# Reading an acidic surface: a nanobody against SdhE

SdhE is a small bacterial protein that helps attach the cofactor FAD to succinate dehydrogenase. The patch of it considered here, from a Granulosicoccus species, poses a mixed chemical problem. Much of it is acidic, with Asp40, Glu46, Glu47, Asp50, Asp55 and Glu66 all close by. Between those charges lie small nonpolar spots formed by Ala43, Leu44, Leu51, Leu59 and Ala67, and Arg68 adds a positive charge. A binder has to satisfy charge and grease side by side.

The binder is a nanobody, a single antibody domain that makes most of its contacts through three loops, CDR1 to CDR3. Everything said here about structure and binding is computed, not measured in a laboratory. Residues are numbered sequentially along each chain, not by an antibody scheme.

Target, SdhE: MNVEAEKLSKLRWRCRRGMRELDQAMRAYLDDHYVAASADEQALFEELQDLQDPDLFKLISGKAKEARYQIILDKMSFTLASRT

Starting nanobody: QVQLQESGGGSVQAGGSLRLSCVASGSDISKLLMDWYRQAPGKQRELVAGIVTRDHLLYGDFVKGRFTISRDNAKNTVYLQMDSLKPEDTAVYYCAALDFSRYKGIQTYWGHGTQVTVSS

In the starting model, CDR1 and CDR2 cover Ala39 to Glu47 and Arg68, while CDR3 reaches Leu51, Asp55, Leu59, Glu66 and Tyr69. Each round edits the running best, and an edit is carried forward only if the prediction improves.

## Round 1: L33S

Leu33 sits in CDR1, where it packs against the target's Glu47 and Arg68. The edit swaps this nonpolar side chain for a small hydroxyl.

Predicted affinity decreases sharply, so Leu33 stays. The model no longer settles on a reliable placement, leaving no new contacts to read. A likely reason is that serine is too small and polar to replace leucine's nonpolar surface.

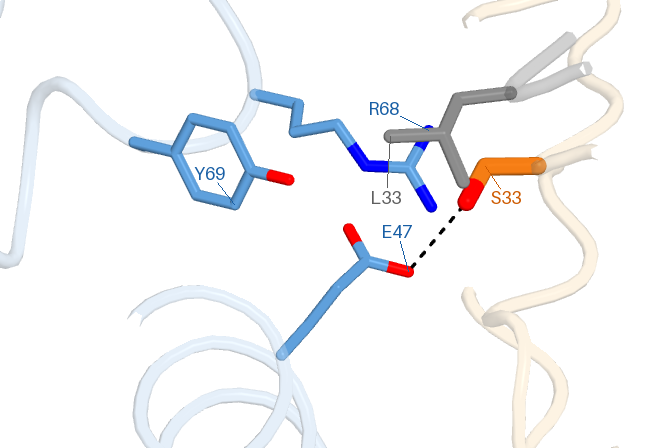
L33S, with the old side chain in gray, the new one in orange and the target's Glu47, Arg68 and Tyr69 in blue. The close-ups each come from a single predicted structure, whose polar contacts are dashed; the text follows the consensus of the predictions, so the two can differ.

## Round 2: L33P/L58R

This round changes Leu33 again, now to proline, together with Leu58 in CDR2. Leu58 packs on the target's Leu44 and Arg68, and the edit makes it a long, positively charged arginine.

The computed result is a large drop in affinity, and the running best is unchanged. Neither new residue has a dependable modelled position. Both edits remove a leucine from a nonpolar contact, which may be the problem, but the pair cannot be separated.

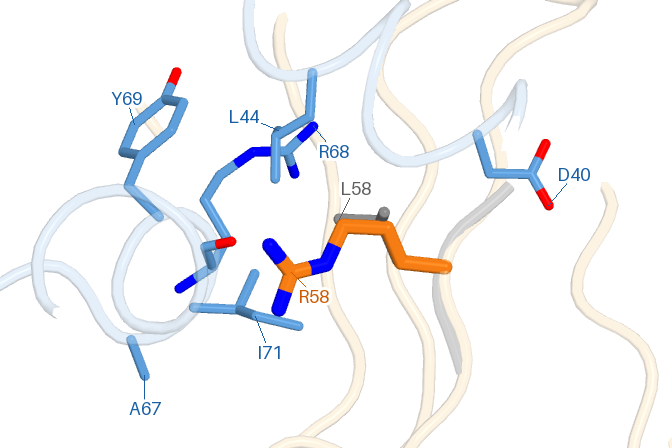
L58R laid onto the earlier design's pose, near the target's Asp40, Leu44, Ala67, Arg68, Tyr69 and Ile71.

## Round 3: D35E

Asp35, in CDR1, forms a salt bridge with the target's Arg68. Glutamate keeps the negative charge but carries it on a side chain one carbon longer.

Predicted affinity falls steeply, and Asp35 is kept. No trustworthy pose emerges for the variant. Since the charge is the same, the extra length is the probable culprit: this spot seems to have little room for a longer acid.

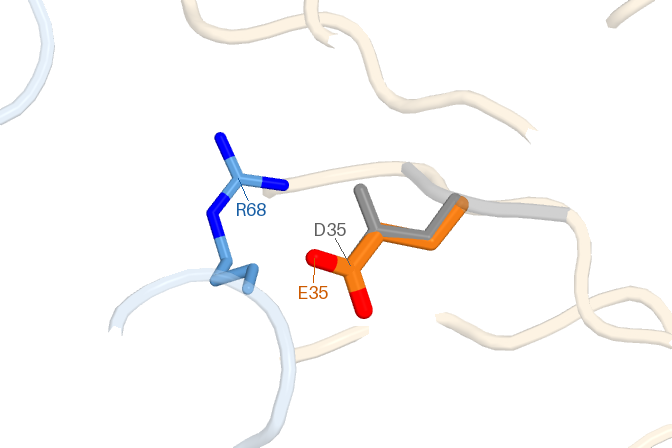
D35E laid onto the earlier design's pose, facing the target's Arg68.

## Round 4: V52K

Val52 lies in CDR2 and nestles against the target's Ala43, Leu44 and Glu47. Lysine brings a longer chain and a positive charge, which could in principle appeal to Glu47.

The prediction is much weaker binding, so valine remains. The complex is not modelled with confidence, and no salt bridge to Glu47 can be claimed. Placing a charge beside Ala43 and Leu44 plausibly costs more than any attraction to the acid returns.

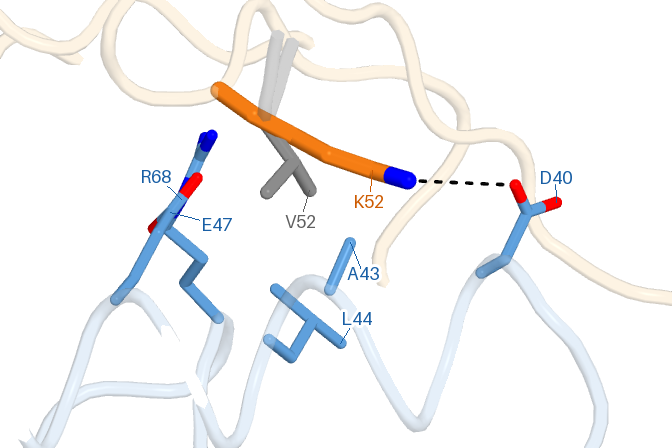
V52K beside the target's Asp40, Ala43, Leu44, Glu47 and Arg68.

## Round 5: H56K/L98Y

His56, in CDR2, packs on the target's Ala39, Asp40 and Ala43 and hydrogen-bonds to Asp40. Leu98, in CDR3, packs on Glu66. The first edit installs a full positive charge near Asp40, and the second a larger aromatic ring with a hydroxyl.

Together they bring a severe loss of predicted affinity, and neither is carried forward. The model gives no firm placement for either residue. The contacts cannot say which edit does the harm, or whether both do.

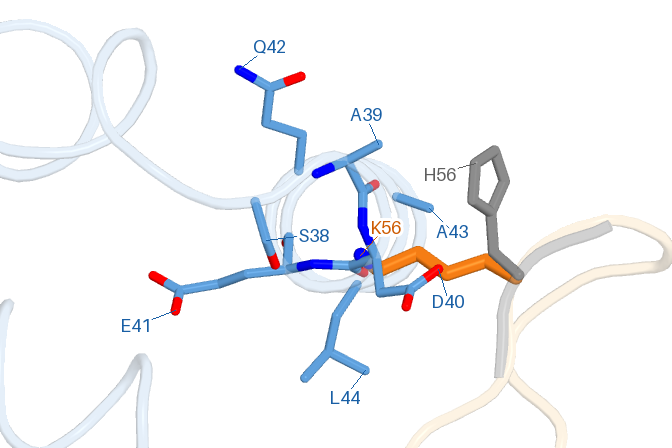
H56K laid onto the earlier design's pose, near the target's Ser38 to Leu44.

## Round 6: I51R

Ile51, in CDR2, makes a hydrogen bond to the target's Arg68 through its backbone, not its side chain. The edit keeps that backbone but replaces a nonpolar side chain with a long, charged one.

Expected binding worsens greatly, and isoleucine is retained. The pose becomes unreliable, so even the fate of the backbone bond is unclear. One inference is that this position does not accommodate a polar side chain, even though the original makes no listed side-chain contact.

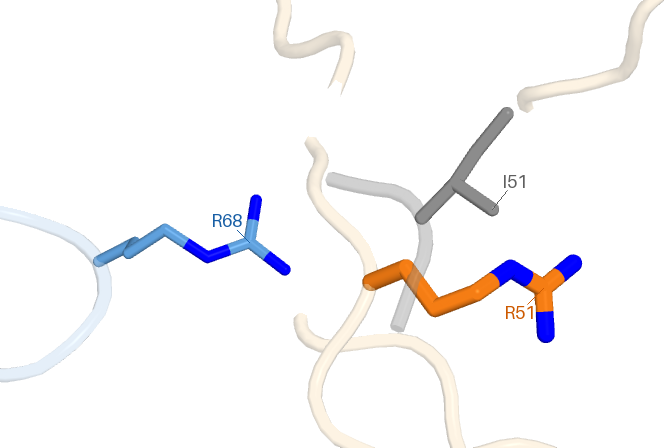
I51R laid onto the earlier design's pose, near the target's Arg68.

## Round 7: L98K

Here Leu98 is edited alone. In the running best it packs on the target's Glu66, an acid that also receives a hydrogen bond from the binder's Thr108. Lysine offers Glu66 an opposite charge.

Predicted affinity is essentially unchanged, and the running best stays as it was. Lys98 still packs on Glu66 and adds a salt bridge, but the Thr108 hydrogen bond disappears. The gain and the loss may roughly cancel.

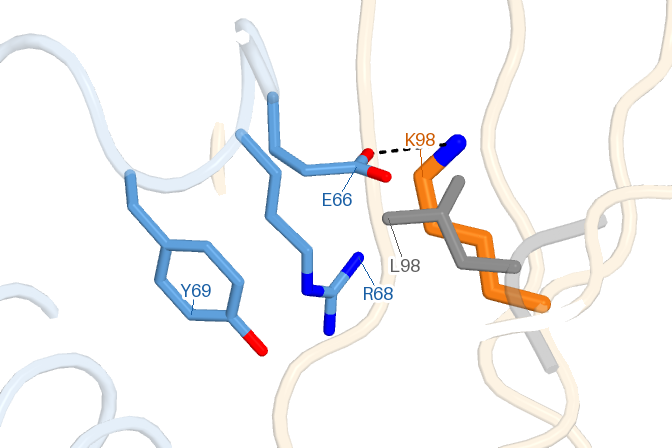
L98K beside the target's Glu66, Arg68 and Tyr69.

## Round 8: L33T/L58I

Two leucines change at once: Leu33, against the target's Glu47 and Arg68, and Leu58, against Leu44 and Arg68. Threonine is smaller and partly polar, while isoleucine is as greasy as leucine but differently branched.

The pair is predicted to bind less well, a plain loss rather than a drastic one, and it is set aside. Neither residue is placed with confidence. Threonine's smaller nonpolar surface may contribute, though the shared result cannot clear isoleucine.

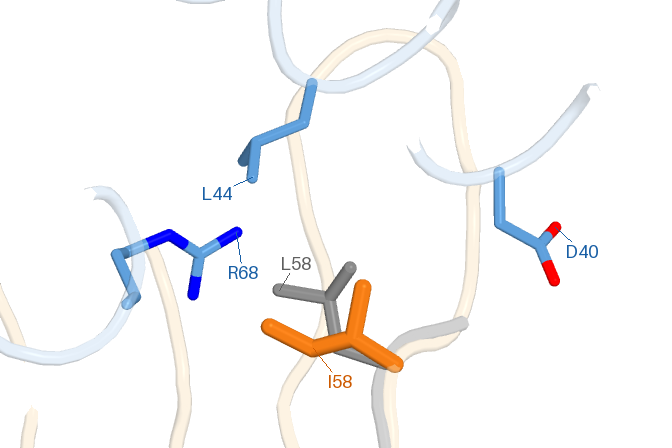
L58I laid onto the earlier design's pose, near the target's Asp40, Leu44 and Arg68.

## Round 9: H56S/T108S

His56 contacts the target's Ala39, Asp40 and Ala43, with a hydrogen bond to Asp40, and Thr108 hydrogen-bonds to Glu66. Both become serine. That removes the ring at 56 but only a methyl group at 108.

Predicted affinity decreases dramatically, and both original residues stay. The model offers no settled contacts for either serine. Losing the histidine ring is the larger chemical change and so a reasonable suspect, but the round does not isolate it.

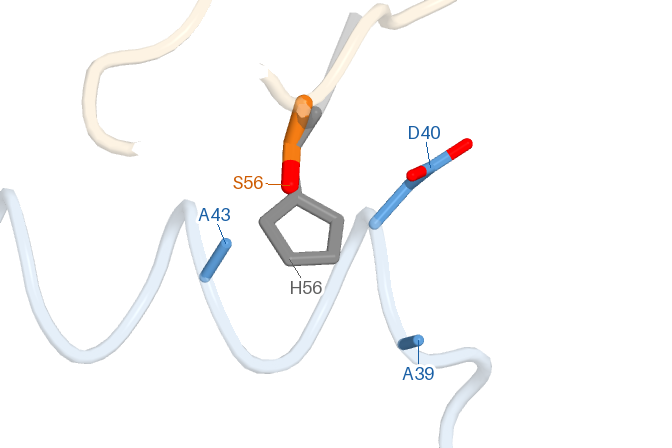
H56S beside the target's Ala39, Asp40 and Ala43.

## Round 10: G105A

Gly105, in CDR3, only brushes the target's Asp55. Alanine adds a single methyl group.

For so small an edit, the modelled loss is large, and glycine is kept. The variant has no confident pose to explain it. The original contact is too slight to account for the result; glycine's unusual backbone freedom may matter here, but that is a guess.

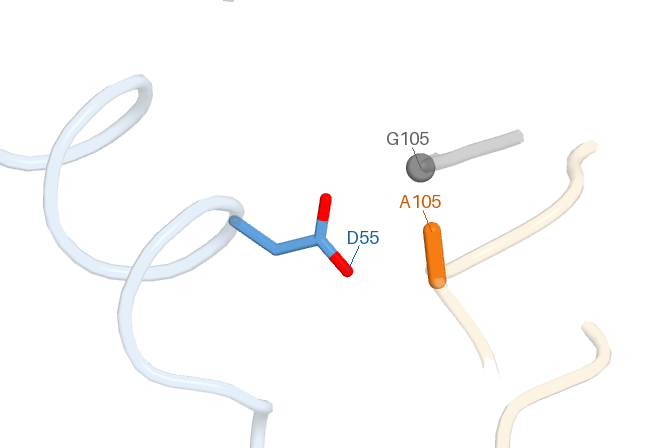
G105A near the target's Asp55.

## Round 11: I51N

Ile51 returns, with its backbone hydrogen bond to the target's Arg68. Asparagine is polar but uncharged, so this edit tests polarity without adding a charge.

Binding is again predicted to be far weaker, and Ile51 remains. No reliable interface is modelled. As arginine fared badly here too, charge alone is not a sufficient explanation; a nonpolar side chain seems to be needed.

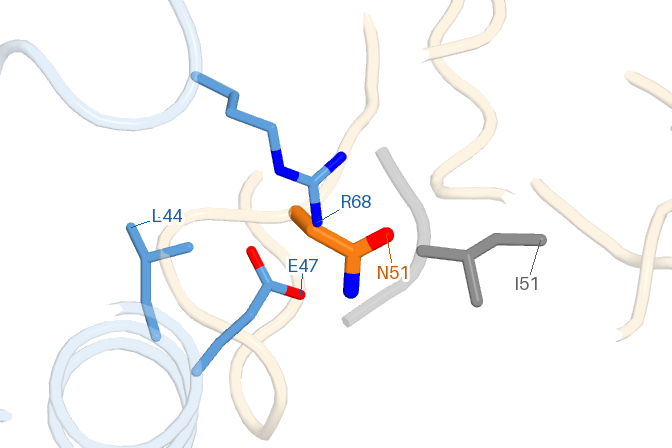
I51N laid onto the earlier design's pose, near the target's Leu44, Glu47 and Arg68.

## Round 12: L58N

Leu58, which packs on the target's Leu44 and Arg68, is now edited alone. Asparagine is smaller than leucine and polar.

The computed affinity drops heavily, so leucine stays. The new side chain has no dependable position. With no second edit to share the blame, the loss belongs to this change, probably because an amide is a poor partner for Leu44.

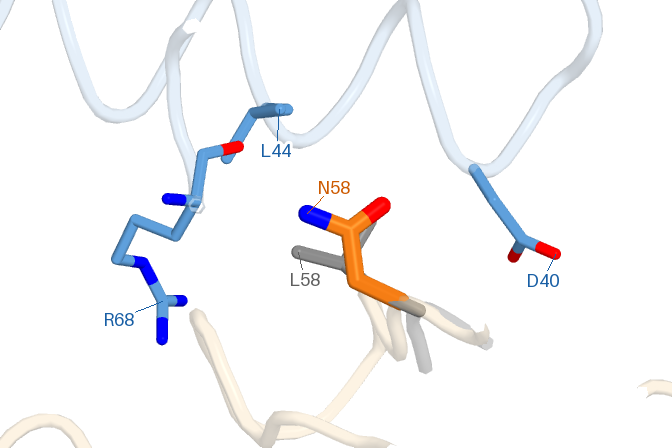
L58N laid onto the earlier design's pose, near the target's Asp40, Leu44 and Arg68.

## Round 13: T53I

Thr53, in CDR2, has no steady contact with the target. Isoleucine replaces its hydroxyl with a larger, fully nonpolar side chain.

Predicted affinity increases, and T53I joins the running best. Ile53 packs on the target's Ala43, Glu46 and Glu47, and its backbone hydrogen-bonds to Glu47. Next door, the binder's Arg54 gains a salt bridge with Glu46, despite lying near the like-charged Lys7. The added nonpolar surface probably helps by filling a spot that was unused.

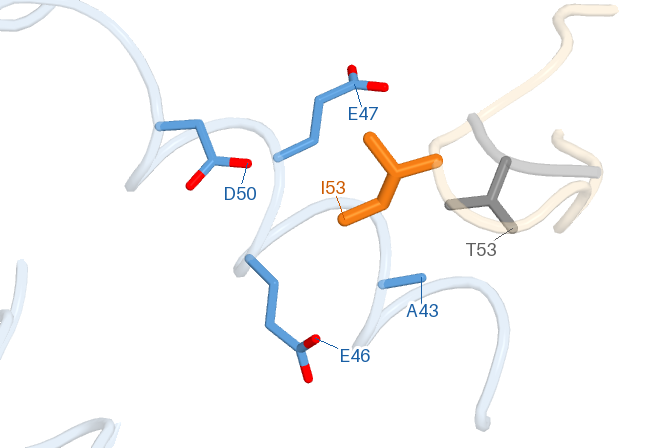
T53I beside the target's Ala43, Glu46, Glu47 and Asp50.

## Round 14: L33H/I51D

With Ile53 in place, this round changes two neighbors of Arg68. Leu33 packs on Glu47 and Arg68, and Ile51 bonds to Arg68 through its backbone. Histidine brings a polar ring, and aspartate a negative charge that might attract Arg68.

The outcome is a far lower predicted affinity, and both edits are dropped. No stable arrangement is modelled, so no new salt bridge can be read. Both edits put polar groups where nonpolar ones stood, a plausible shared fault, though their effects cannot be divided.

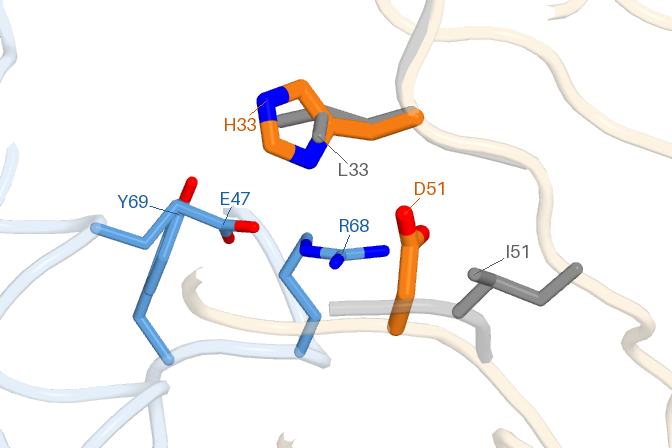
L33H and I51D laid onto the earlier design's pose, near the target's Glu47, Arg68 and Tyr69.

## Round 15: R54Y/G105P

Arg54 holds a salt bridge with the target's Glu46 while sitting close to Lys7, and Gly105 grazes Asp55. The edits exchange the charge for an aromatic ring and the flexible glycine for rigid proline.

Predicted affinity declines sharply, and the running best stands. Tyr54 makes only slight contact with Glu46, while Pro105 lightly meets Gln52 and Asp55. Ile106 gains a backbone hydrogen bond to Asp55, which evidently does not compensate. The lost salt bridge is one likely cost, but proline may share the blame.

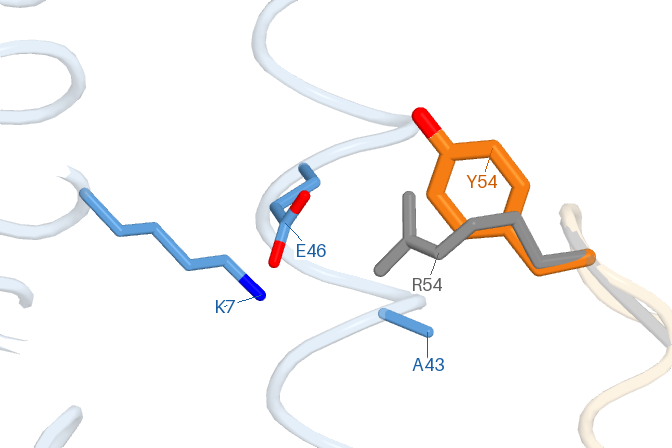
R54Y beside the target's Lys7, Ala43 and Glu46.

## Round 16: F100K

Phe100, in CDR3, packs on the target's Leu51. Lysine trades the aromatic ring for a flexible chain ending in a positive charge.

The prediction improves, and F100K is carried forward. Lys100 still packs on Leu51, and no salt bridge appears, so the contacts do not explain the gain. A general attraction between lysine and this acidic surface is possible.

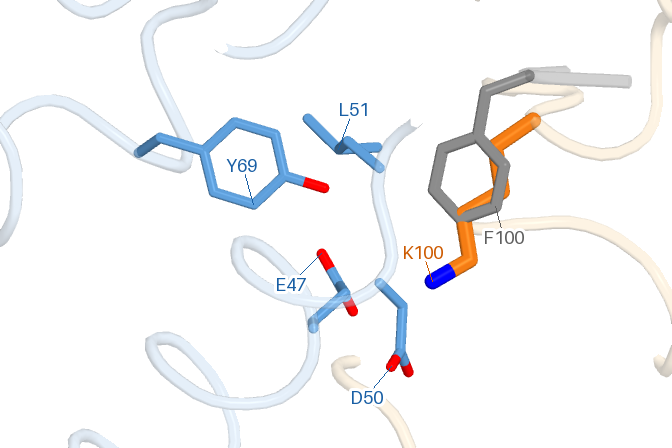
F100K beside the target's Glu47, Asp50, Leu51 and Tyr69.

## Round 17: L57T/I106M

Leu57, in CDR2, hydrogen-bonds to the target's Asp40 through its backbone. Ile106, in CDR3, packs on Leu51 and Asp55 and has a backbone hydrogen bond to Asp55. Threonine makes position 57 more polar, while methionine keeps 106 nonpolar but more flexible.

Predicted affinity rises, and both edits enter the running best. The edited residues keep the same contacts. What changes is the framework residue Leu47, which now packs on the target's Ala67 and Arg68. That may help, but the credit cannot be assigned to either edit.

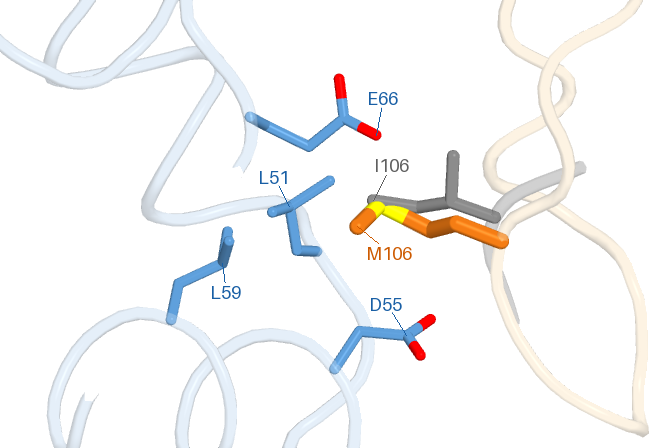
I106M beside the target's Leu51, Asp55, Leu59 and Glu66.

## Round 18: T57W

Thr57 keeps the backbone hydrogen bond to the target's Asp40. Tryptophan leaves the backbone in place but adds a large aromatic side chain.

Modelled binding weakens, and threonine stays. The hydrogen bond survives and the ring adds no listed contact, so the contacts leave the loss unexplained. The extra bulk may simply be unwelcome.

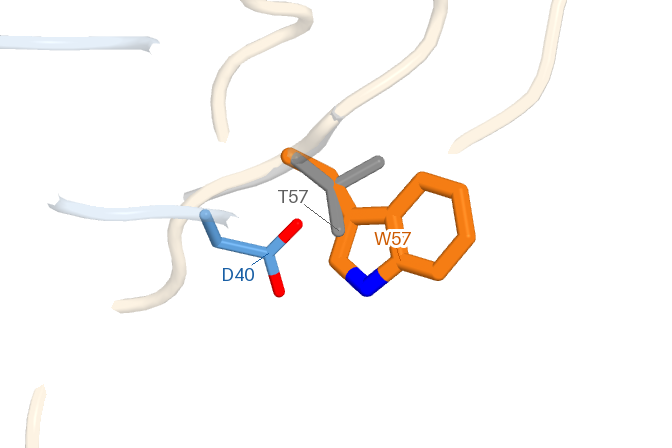
T57W near the target's Asp40.

## What this target wants from a binder

The overall best is the design from round 17, which carries T53I, F100K, L57T and I106M. It is predicted to bind far better than the starting nanobody.

Final nanobody: QVQLQESGGGSVQAGGSLRLSCVASGSDISKLLMDWYRQAPGKQRELVAGIVIRDHTLYGDFVKGRFTISRDNAKNTVYLQMDSLKPEDTAVYYCAALDKSRYKGMQTYWGHGTQVTVSS

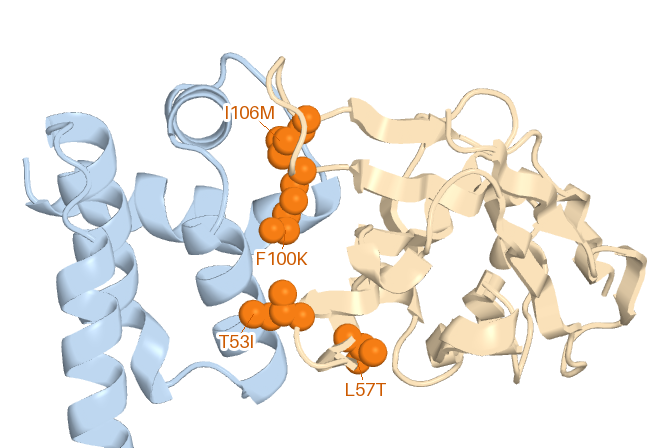
The whole final complex, with the target in pale blue, the binder in pale orange and the side chains that differ from the start as orange spheres.

The predictions favor a nonpolar core in CDR1 and CDR2. Position 58 wants leucine against the target's Leu44, and asparagine alone is costly there. Position 33 also favors leucine: serine alone is costly, while proline, threonine and histidine were tried only alongside other edits. Val52 suits Ala43 and Leu44 better than lysine does. Position 51 contacts Arg68 through its backbone, yet still favors isoleucine over arginine or asparagine. At 53, isoleucine makes good use of space beside Ala43, Glu46 and Glu47.

Charge pays when it is well placed. Asp35 pairs with Arg68, and the longer glutamate is not tolerated. Arg54 pairs with Glu46, and His56 reaches Asp40; both look worth keeping, though their replacements were tested only in pairs. Lysine is favored at 100 over phenylalanine but makes no clear difference at 98, so an acidic neighborhood does not reward every added positive charge.

In CDR3, Gly105 is best left alone, since even alanine is costly. Methionine at 106 and threonine at 57 arrived together, so their separate value is unknown, but tryptophan at 57 is disfavored. The broad lesson is to keep the greasy contacts greasy, match charges at the right length, and fill idle positions without disturbing their neighbors.